# Designing a minibinder for an Alteromonadales acetyltransferase

Target, an acetyltransferase from Alteromonadales: MSKPVLVLGAGGHAAVVVDMLQQLNCTVLGLVAKEQPKANPVFEGLTWYSSDDDVLSFDRDSILLVNAIGSLPGQEVRFKVHQQFKQLGYSFMTIVSPKAIVSDYAILSEGVQVMPATIVNVNAYIGEGTILNTGSIIEHDCVIGKHNHIAPGAVLSGAVNTGDYVHIATGAKVIQGIQIGERALVGAGATVTKNLESNKTLYVAKPFLR

Starting binder: REALEREAEKARKELRAYVAENYGEEIADKHMPDVDEYLANGGGNAEMPERVNADPELRRLYIKYKRAYRKAKR

Co-folded model of the target and the binder:
């Protein structure tokens, strides 16, 4: 019997997460968001809690938290919320979509979210709080740091290593053996062919419009 | 089916014994329920994920239990 779950956030990412939790037959206690959630059929029947303090009314050993706050480059809200509740003794659920393909030889840390159609191959290690977003591919032997966002459709080839707080944007591609330093940002659609230093941003040439 | 369940239980005992011996009984008591919950429901936290990555024998035993568990659940 699984612990019930409290979902932090009520935006688009939270809708995908709640849909996944339903497919897993997980009990969802409600959504925590400062503002009232916008109407969404997937949220029907869920209690709305308007404050992070409402989480404290739940015994930390009786629930798991799900961080459904979206991850945006340069913003730390998702990470700070994770840190806040970890310091208070709460645990974050590791969620794997029933429609993801995850090798039994992969290691997924606390609070990792593996979204639909994602592939996580043999010997990959995924750090705490990381989002492997819809349709992303993490090839064999990748070591992904904490609180990364591997955005939809991104592809990391074999033995790619990232530091913490890395954002690999939509459709970016990383070739085999690349090291990406902490807090680096890989722009949408970029192809990474050389190591990227910490705190650097790799931009893509702008498309031509005719 | 029962043979697969016995194999999973044996792997679980081996993993717990290793954790207790190398990291202490308190950590084993905390870690094993988290692993069990993760395997059963896709939720929960293996309290020692960084240790699993850094300790090859712990990693081997964890993966052994995970695979045996999943075979028995099918």
């Amino acid at each position: 019997m699984s612990k019930p779950v409290l979902v932090l956030g009520a935006g688009g990412h939270a809708a995908v997460v709640v849909d996944m939790l339903q497919q897993l037959n997980c009990t969802v206690l409600g959504l925590v968001a400062k503002e009232q959630p916008k109407a969404n059929p997937v949220f029907e029947g869920l209690t709305w809690y308007s404050s992070d303090d409402d989480v404290l009314s739940f015994d930390r050993d009786s629930i798991l938290l799900v961080n459904a706050i979206g991850s945006l480059p340069g913003q730390e809200v998702r990470f700070k919320v994770h840190q806040q509740f970890k310091q208070l003794g709460y645990s974050f659920m590791t969620i794997v979509s029933p429609k993801a393909i995850v090798s039994d030889y992969a290691i997924l840390s606390e609070g990792v979210q593996v979204m639909p159609a994602t592939i996580v191959n043999v010997n990959a290690y995924i750090g705490e709080g990381t989002i492997l977003n819809t349709g992303s591919i993490i090839e064999h032997d990748c070591v992904i740091g904490k609180h990364n966002h591997i955005a939809p459709g991104a592809v990391l080839s074999g033995a790619v290593n990232t530091g913490d707080y890395v954002h690999i944007a939509t459709g970016a591609k990383v070739i085999q053996g690349i090291q990406i330093g902490e807090r680096a940002l890989v722009g949408a659609g970029a192809t990474v062919t050389k190591n990227l230093e910490s705190n650097k941003t790799l931009y893509v040439a702008k498309p031509f419009l005719r | 089916r029962e043979a697969l369940e016995r194999e999973a239980e044996k792997a679980r005992k081996e993993l717990r014994a290793y954790v207790a011996e190398n990291y202490g009984e308190e950590i084993a008591d905390k870690h094993m329920p988290d692993v069990d919950e993760y395997l059963a429901n896709g939720g929960g936290n293996a309290e020692m994920p960084e240790r699993v990555n850094a300790d090859p024998e712990l990693r081997r035993l964890y993966i052994k239990y995970k695979r045996a568990y999943r075979k028995a659940k099918r």

Every structure and outcome here is a computed prediction, not a laboratory measurement.

## Round 1: R70→Y

R70, in the binder's helix 4, forms a salt bridge with target D104. Does R70→Y retain, exceed or fall short of the starting design's predicted binding?

Prediction: It far exceeds it and becomes the baseline, the design to beat. Y70 makes no steady contact, and binder K66 stops packing against target D104. Binder G44 gains a backbone hydrogen bond with target F92, so the benefit may be indirect.

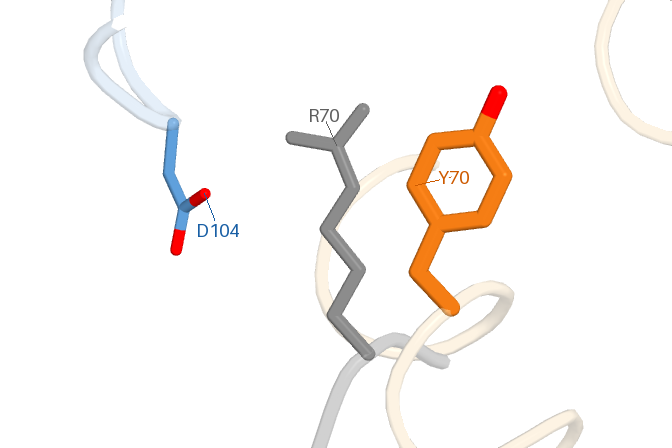
R70→Y beside target D104, with the old side chain gray, the new one orange and target residues blue. The close-ups each come from a single predicted structure, whose polar contacts are dashed; the description keeps to bonds found in a majority of the models.

## Round 2: N53→H

N53, in helix 3, rests against target Y125. Would N53→H likely compromise the binder's hold?

Prediction: Yes, severely, so the baseline stands. H53 still meets Y125 and also reaches target V143. These contacts do not explain the loss.

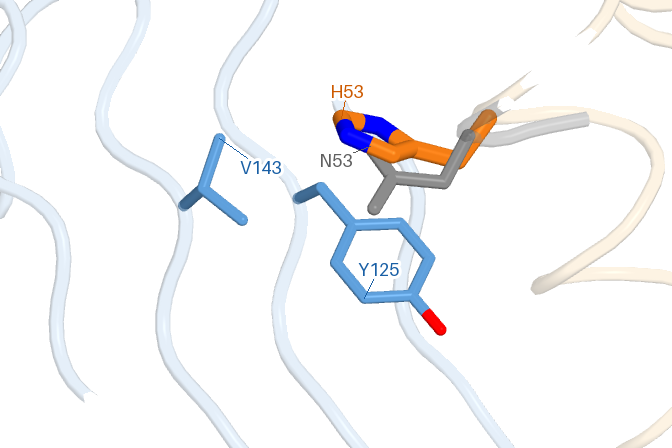
N53→H with target Y125 and V143.

## Round 3: E50→I and R67→Q

E50, in helix 3, pairs with target K146 but lies near the like-charged target E128. R67, in helix 4, packs against target D104 and Y105, with a salt bridge to the former and a hydrogen bond to the latter. Is it true that E50→I with R67→Q would leave predicted binding unaffected?

Prediction: No, it drops sharply, and the pair is discarded. The binder cannot be placed reliably. Removing the charges behind both salt bridges may be responsible, but neither substitution is tested alone.

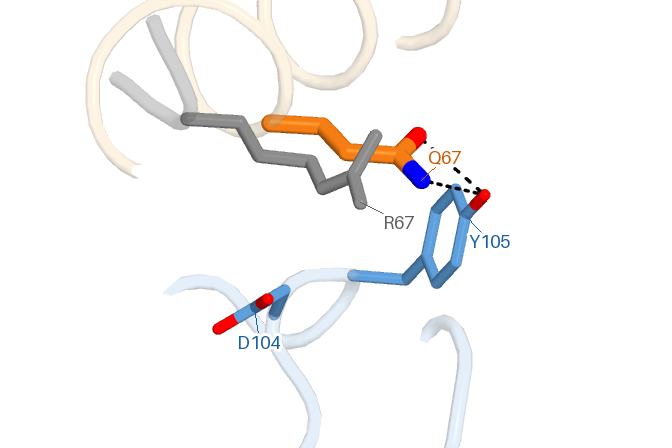
R67→Q with target D104 and Y105.

## Round 4: G42→S

G42, in a binder loop, shares a backbone hydrogen bond with target T94. Does G42→S match, beat or trail the baseline's predicted binding?

Prediction: It trails far behind and is set aside. S42 only grazes target M93 and T94, and binder G44 loses its bond with target F92. Glycine allows backbone shapes that other residues resist, which may suit this loop.

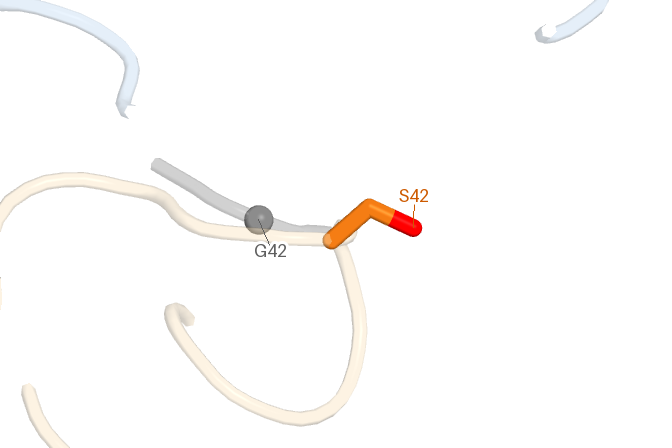
G42→S, with the old binder overlaid on the new pose and no target residue near enough to draw.

## Round 5: E37→D and E50→D

E37, in helix 2, forms a salt bridge with target K3, as binder E50 does with target K146. Would shortening both, through E37→D and E50→D, likely weaken the hold?

Prediction: Yes, greatly, and the baseline stays. D37 has no lasting contact, and binder G44's bond with target F92 disappears. D50 keeps its salt bridge, remains near target E128 and adds a hydrogen bond to target Y125. Position 37 is therefore the likelier culprit.

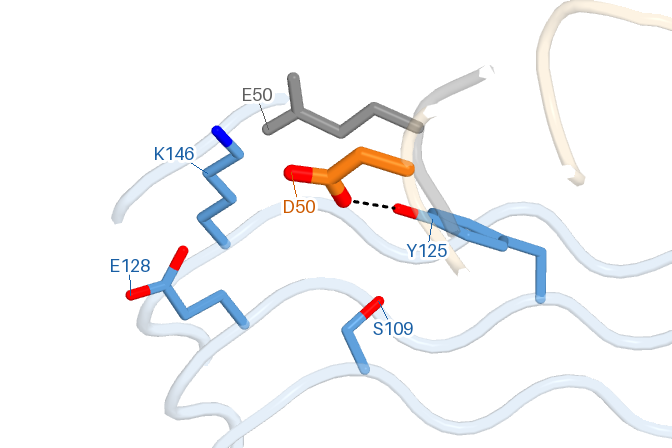
E50→D with target S109, Y125, E128 and K146.

## Round 6: E37→D

The baseline's E37 still pairs with target K3. Would E37→D alone leave predicted binding unchanged?

Prediction: No, it falls steeply, and the substitution is rejected. D37 again loses K3, while the binder's G44 bond to target F92 and R67 salt bridge to target D104 also vanish. Aspartate has the same charge as glutamate but is one carbon shorter, so reach probably matters.

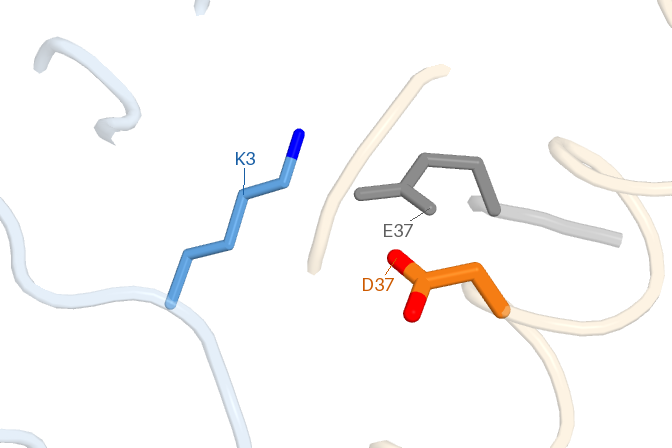
E37→D with target K3.

## Round 7: N41→H and Y62→M

N41, in helix 2, touches target K3, and Y62, in helix 4, leans on target I107. Does N41→H with Y62→M retain, exceed or fall short of the baseline's predicted binding?

Prediction: It falls far short and is dropped. No trustworthy pose emerges. Adding a ring at 41 or removing one at 62 could disturb the fit, but their effects cannot be separated.

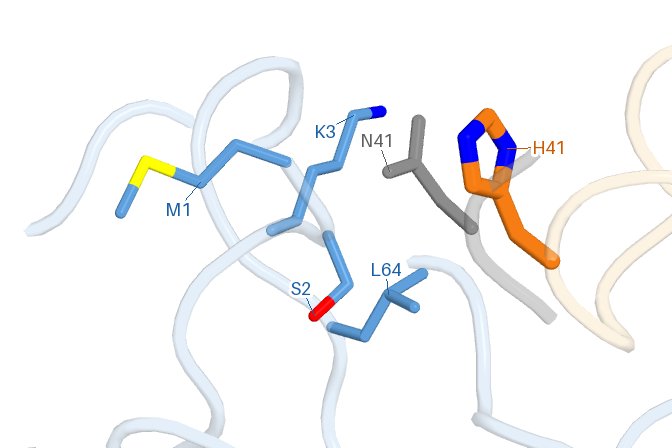
N41→H with target M1, S2, K3 and L64.

## Round 8: P49→A

P49, in helix 3, sits against target S109. Would P49→A likely loosen the binder's grip?

Prediction: Unlikely; the grip probably tightens, and this becomes the baseline. A49 keeps the contact. Binder N45 now touches target S109 and hydrogen-bonds to the backbone of target L108 and E110, although binder G44's bond with target F92 is lost. Removing proline's rigid ring may let the helix and preceding loop settle more favorably.

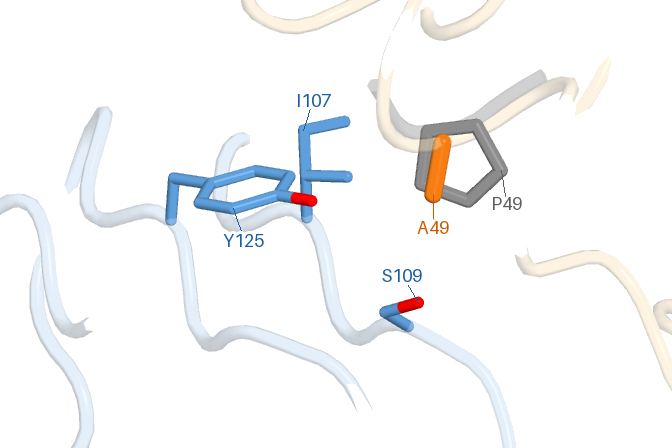
P49→A with target I107, S109 and Y125.

## Round 9: M48→H and Y70→R

Neither M48, in helix 3, nor Y70, in helix 4, steadily touches the target. Is it true that M48→H with Y70→R would leave predicted binding unaffected?

Prediction: No, it rises, and both substitutions enter the baseline. R70 restores the salt bridge with target D104, while H48 makes no stable contact. Binder N45 trades its contacts with target L108, S109 and E110 for a hydrogen bond to target K86. Neither substitution can take sole credit, and round 1 suggests that arginine's value depends on the surrounding design.

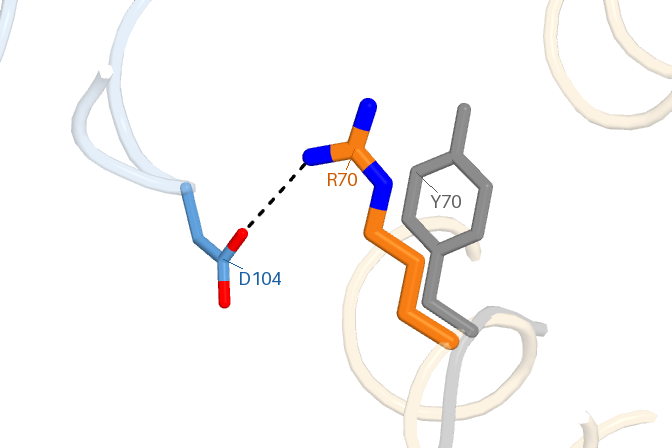
Y70→R with target D104.

## Round 10: Y62→S

Binder Y62 lies against target I107. Does Y62→S keep, improve or reduce predicted binding?

Prediction: It reduces it, so Y62 stays. S62 has no consistent contact, and binder N45 loses target K86, despite new contacts from binder Y38, N41 and R59. Small, polar serine probably cannot cover the hydrophobic isoleucine as a ring does.

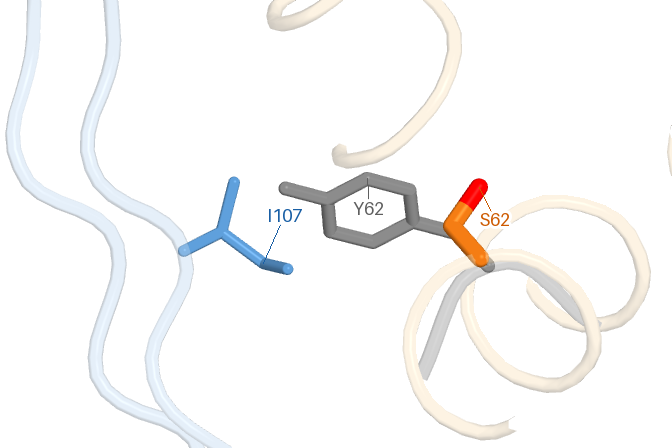
Y62→S with target I107.

## Round 11: E37→D and R59→Q

Binder E37 packs against target K3 and pairs with its charge. R59, in helix 4, touches target I107 and N123 and hydrogen-bonds to the backbone of target N123 and A124. Would E37→D with R59→Q likely compromise the hold?

Prediction: Yes, badly, and neither is kept. The pose shifts: D37 loses K3, Q59 merely brushes I107, and binder N41 and G42 lose their bonds to target K3 and T94. Since E37→D was already costly alone, the effect of R59→Q is uncertain.

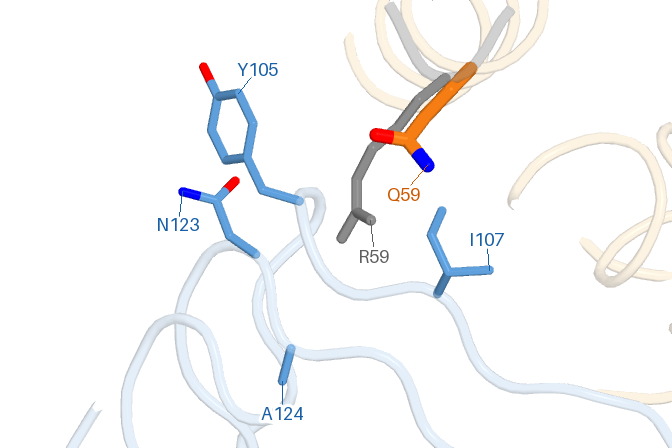
R59→Q with target Y105, I107, N123 and A124.

## Round 12: R70→L

Binder R70 again forms a salt bridge with target D104. Would predicted binding be unaffected by R70→L?

Prediction: No, it drops markedly, and R70 remains. L70 scarcely meets D104, and binder N45 loses its bond to target K86. Leucine cannot pair with a charge, but neither can the tyrosine favored in round 1, so the missing salt bridge is probably only part of the explanation.

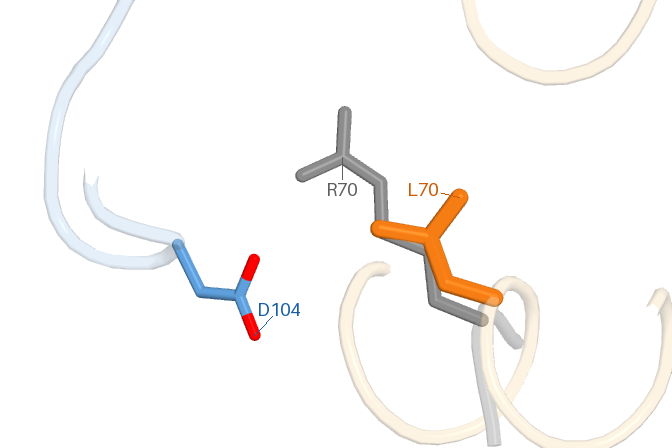
R70→L with target D104.

## Round 13: Y38→M

Y38, in helix 2, packs against target T94. Does Y38→M equal, exceed or fall short of the baseline's predicted binding?

Prediction: It falls short and is not adopted. M38 still touches T94, but binder N41 stops packing against target K3. The rigid ring may position this region better than flexible methionine.

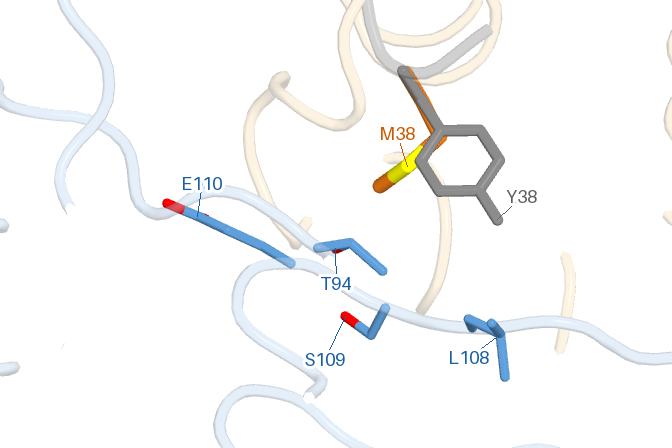
Y38→M with target T94, L108, S109 and E110.

## Round 14: G42→S and R67→T

Binder G42 bonds to target T94 through the backbone, while binder R67 engages target D104 and Y105. Would G42→S with R67→T likely weaken the hold?

Prediction: Yes, substantially, so the baseline stands. S42 keeps the backbone bond this time, but short, uncharged T67 only skims D104 and loses Y105. That loss is a plausible cause, though G42→S also hurt by itself in an earlier baseline.

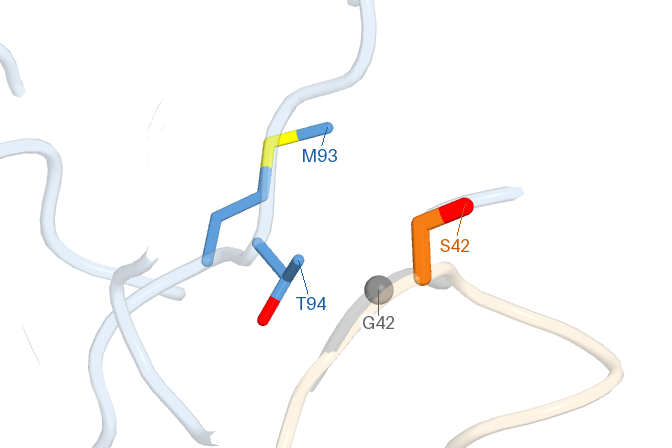
G42→S with target M93 and T94.

## Round 15: D29→E and A49→P

D29, in helix 2, has no steady target contact, and A49, in helix 3, rests on target S109. Is it true that D29→E with A49→P would leave predicted binding unaffected?

Prediction: No, it declines sharply, and both are discarded. E29 likewise makes no steady contact, and P49 only lightly touches target I107, S109 and Y125. Binder A46 loses its contacts with target E110 and E128. Proline is the likelier cause, consistent with round 8, though D29→E is not tested alone.

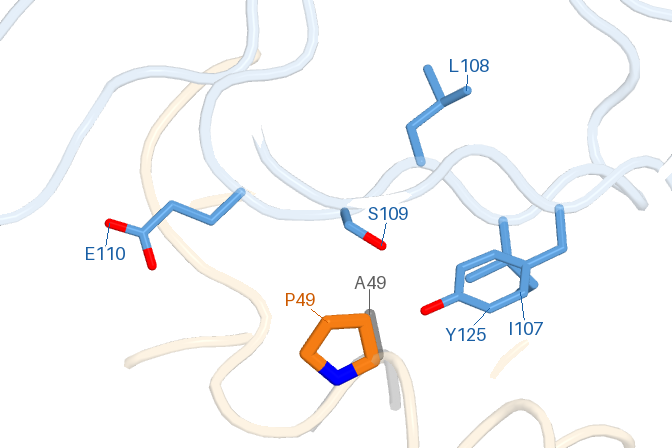
A49→P with target I107, L108, S109, E110 and Y125.

## What does this target want from a binder?

The best design comes from round 9 and differs from the start by M48→H and P49→A. It is predicted to bind far better, with a confidently modelled interface.

Final binder: REALEREAEKARKELRAYVAENYGEEIADKHMPDVDEYLANGGGNAEHAERVNADPELRRLYIKYKRAYRKAKR

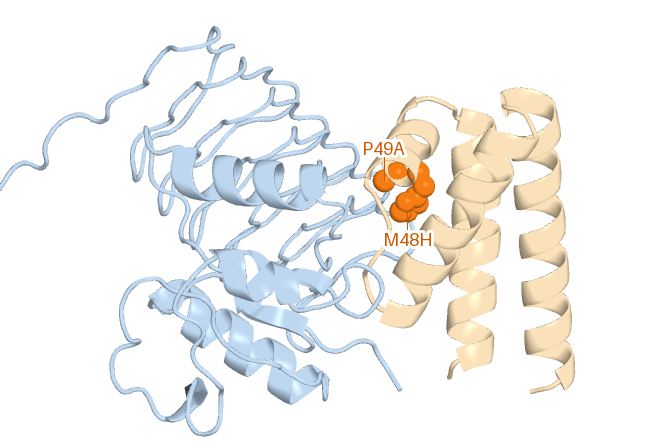
The final complex, with the target pale blue, the binder pale orange and side chains that differ from the start as orange spheres.

The predictions favor long, charged side chains at the binder's charge pairs: E37 for target K3 and, less directly tested, R67 for target D104. Binder E50 pairs with target K146. At binder position 70, arginine beats leucine in the final design, although tyrosine beat arginine in the starting one.

They also favor hydrophobic cover for target I107, supplied by binder V52, Y62 and I63, with R59 alongside bonding to the target backbone, as K66 does near target D104. Tyrosine is preferred at binder positions 38 and 62, asparagine at 53 against target Y125, glycine at 42 beside target T94, and alanine at 49 against target S109. The contribution of binder H48 remains unresolved.

In the binder, the predictions argue against shortening E37, replacing either interface tyrosine with the non-aromatic residues tried, and placing serine at 42, proline at 49 or histidine at 53. Extra contacts alone do not ensure stronger predicted binding.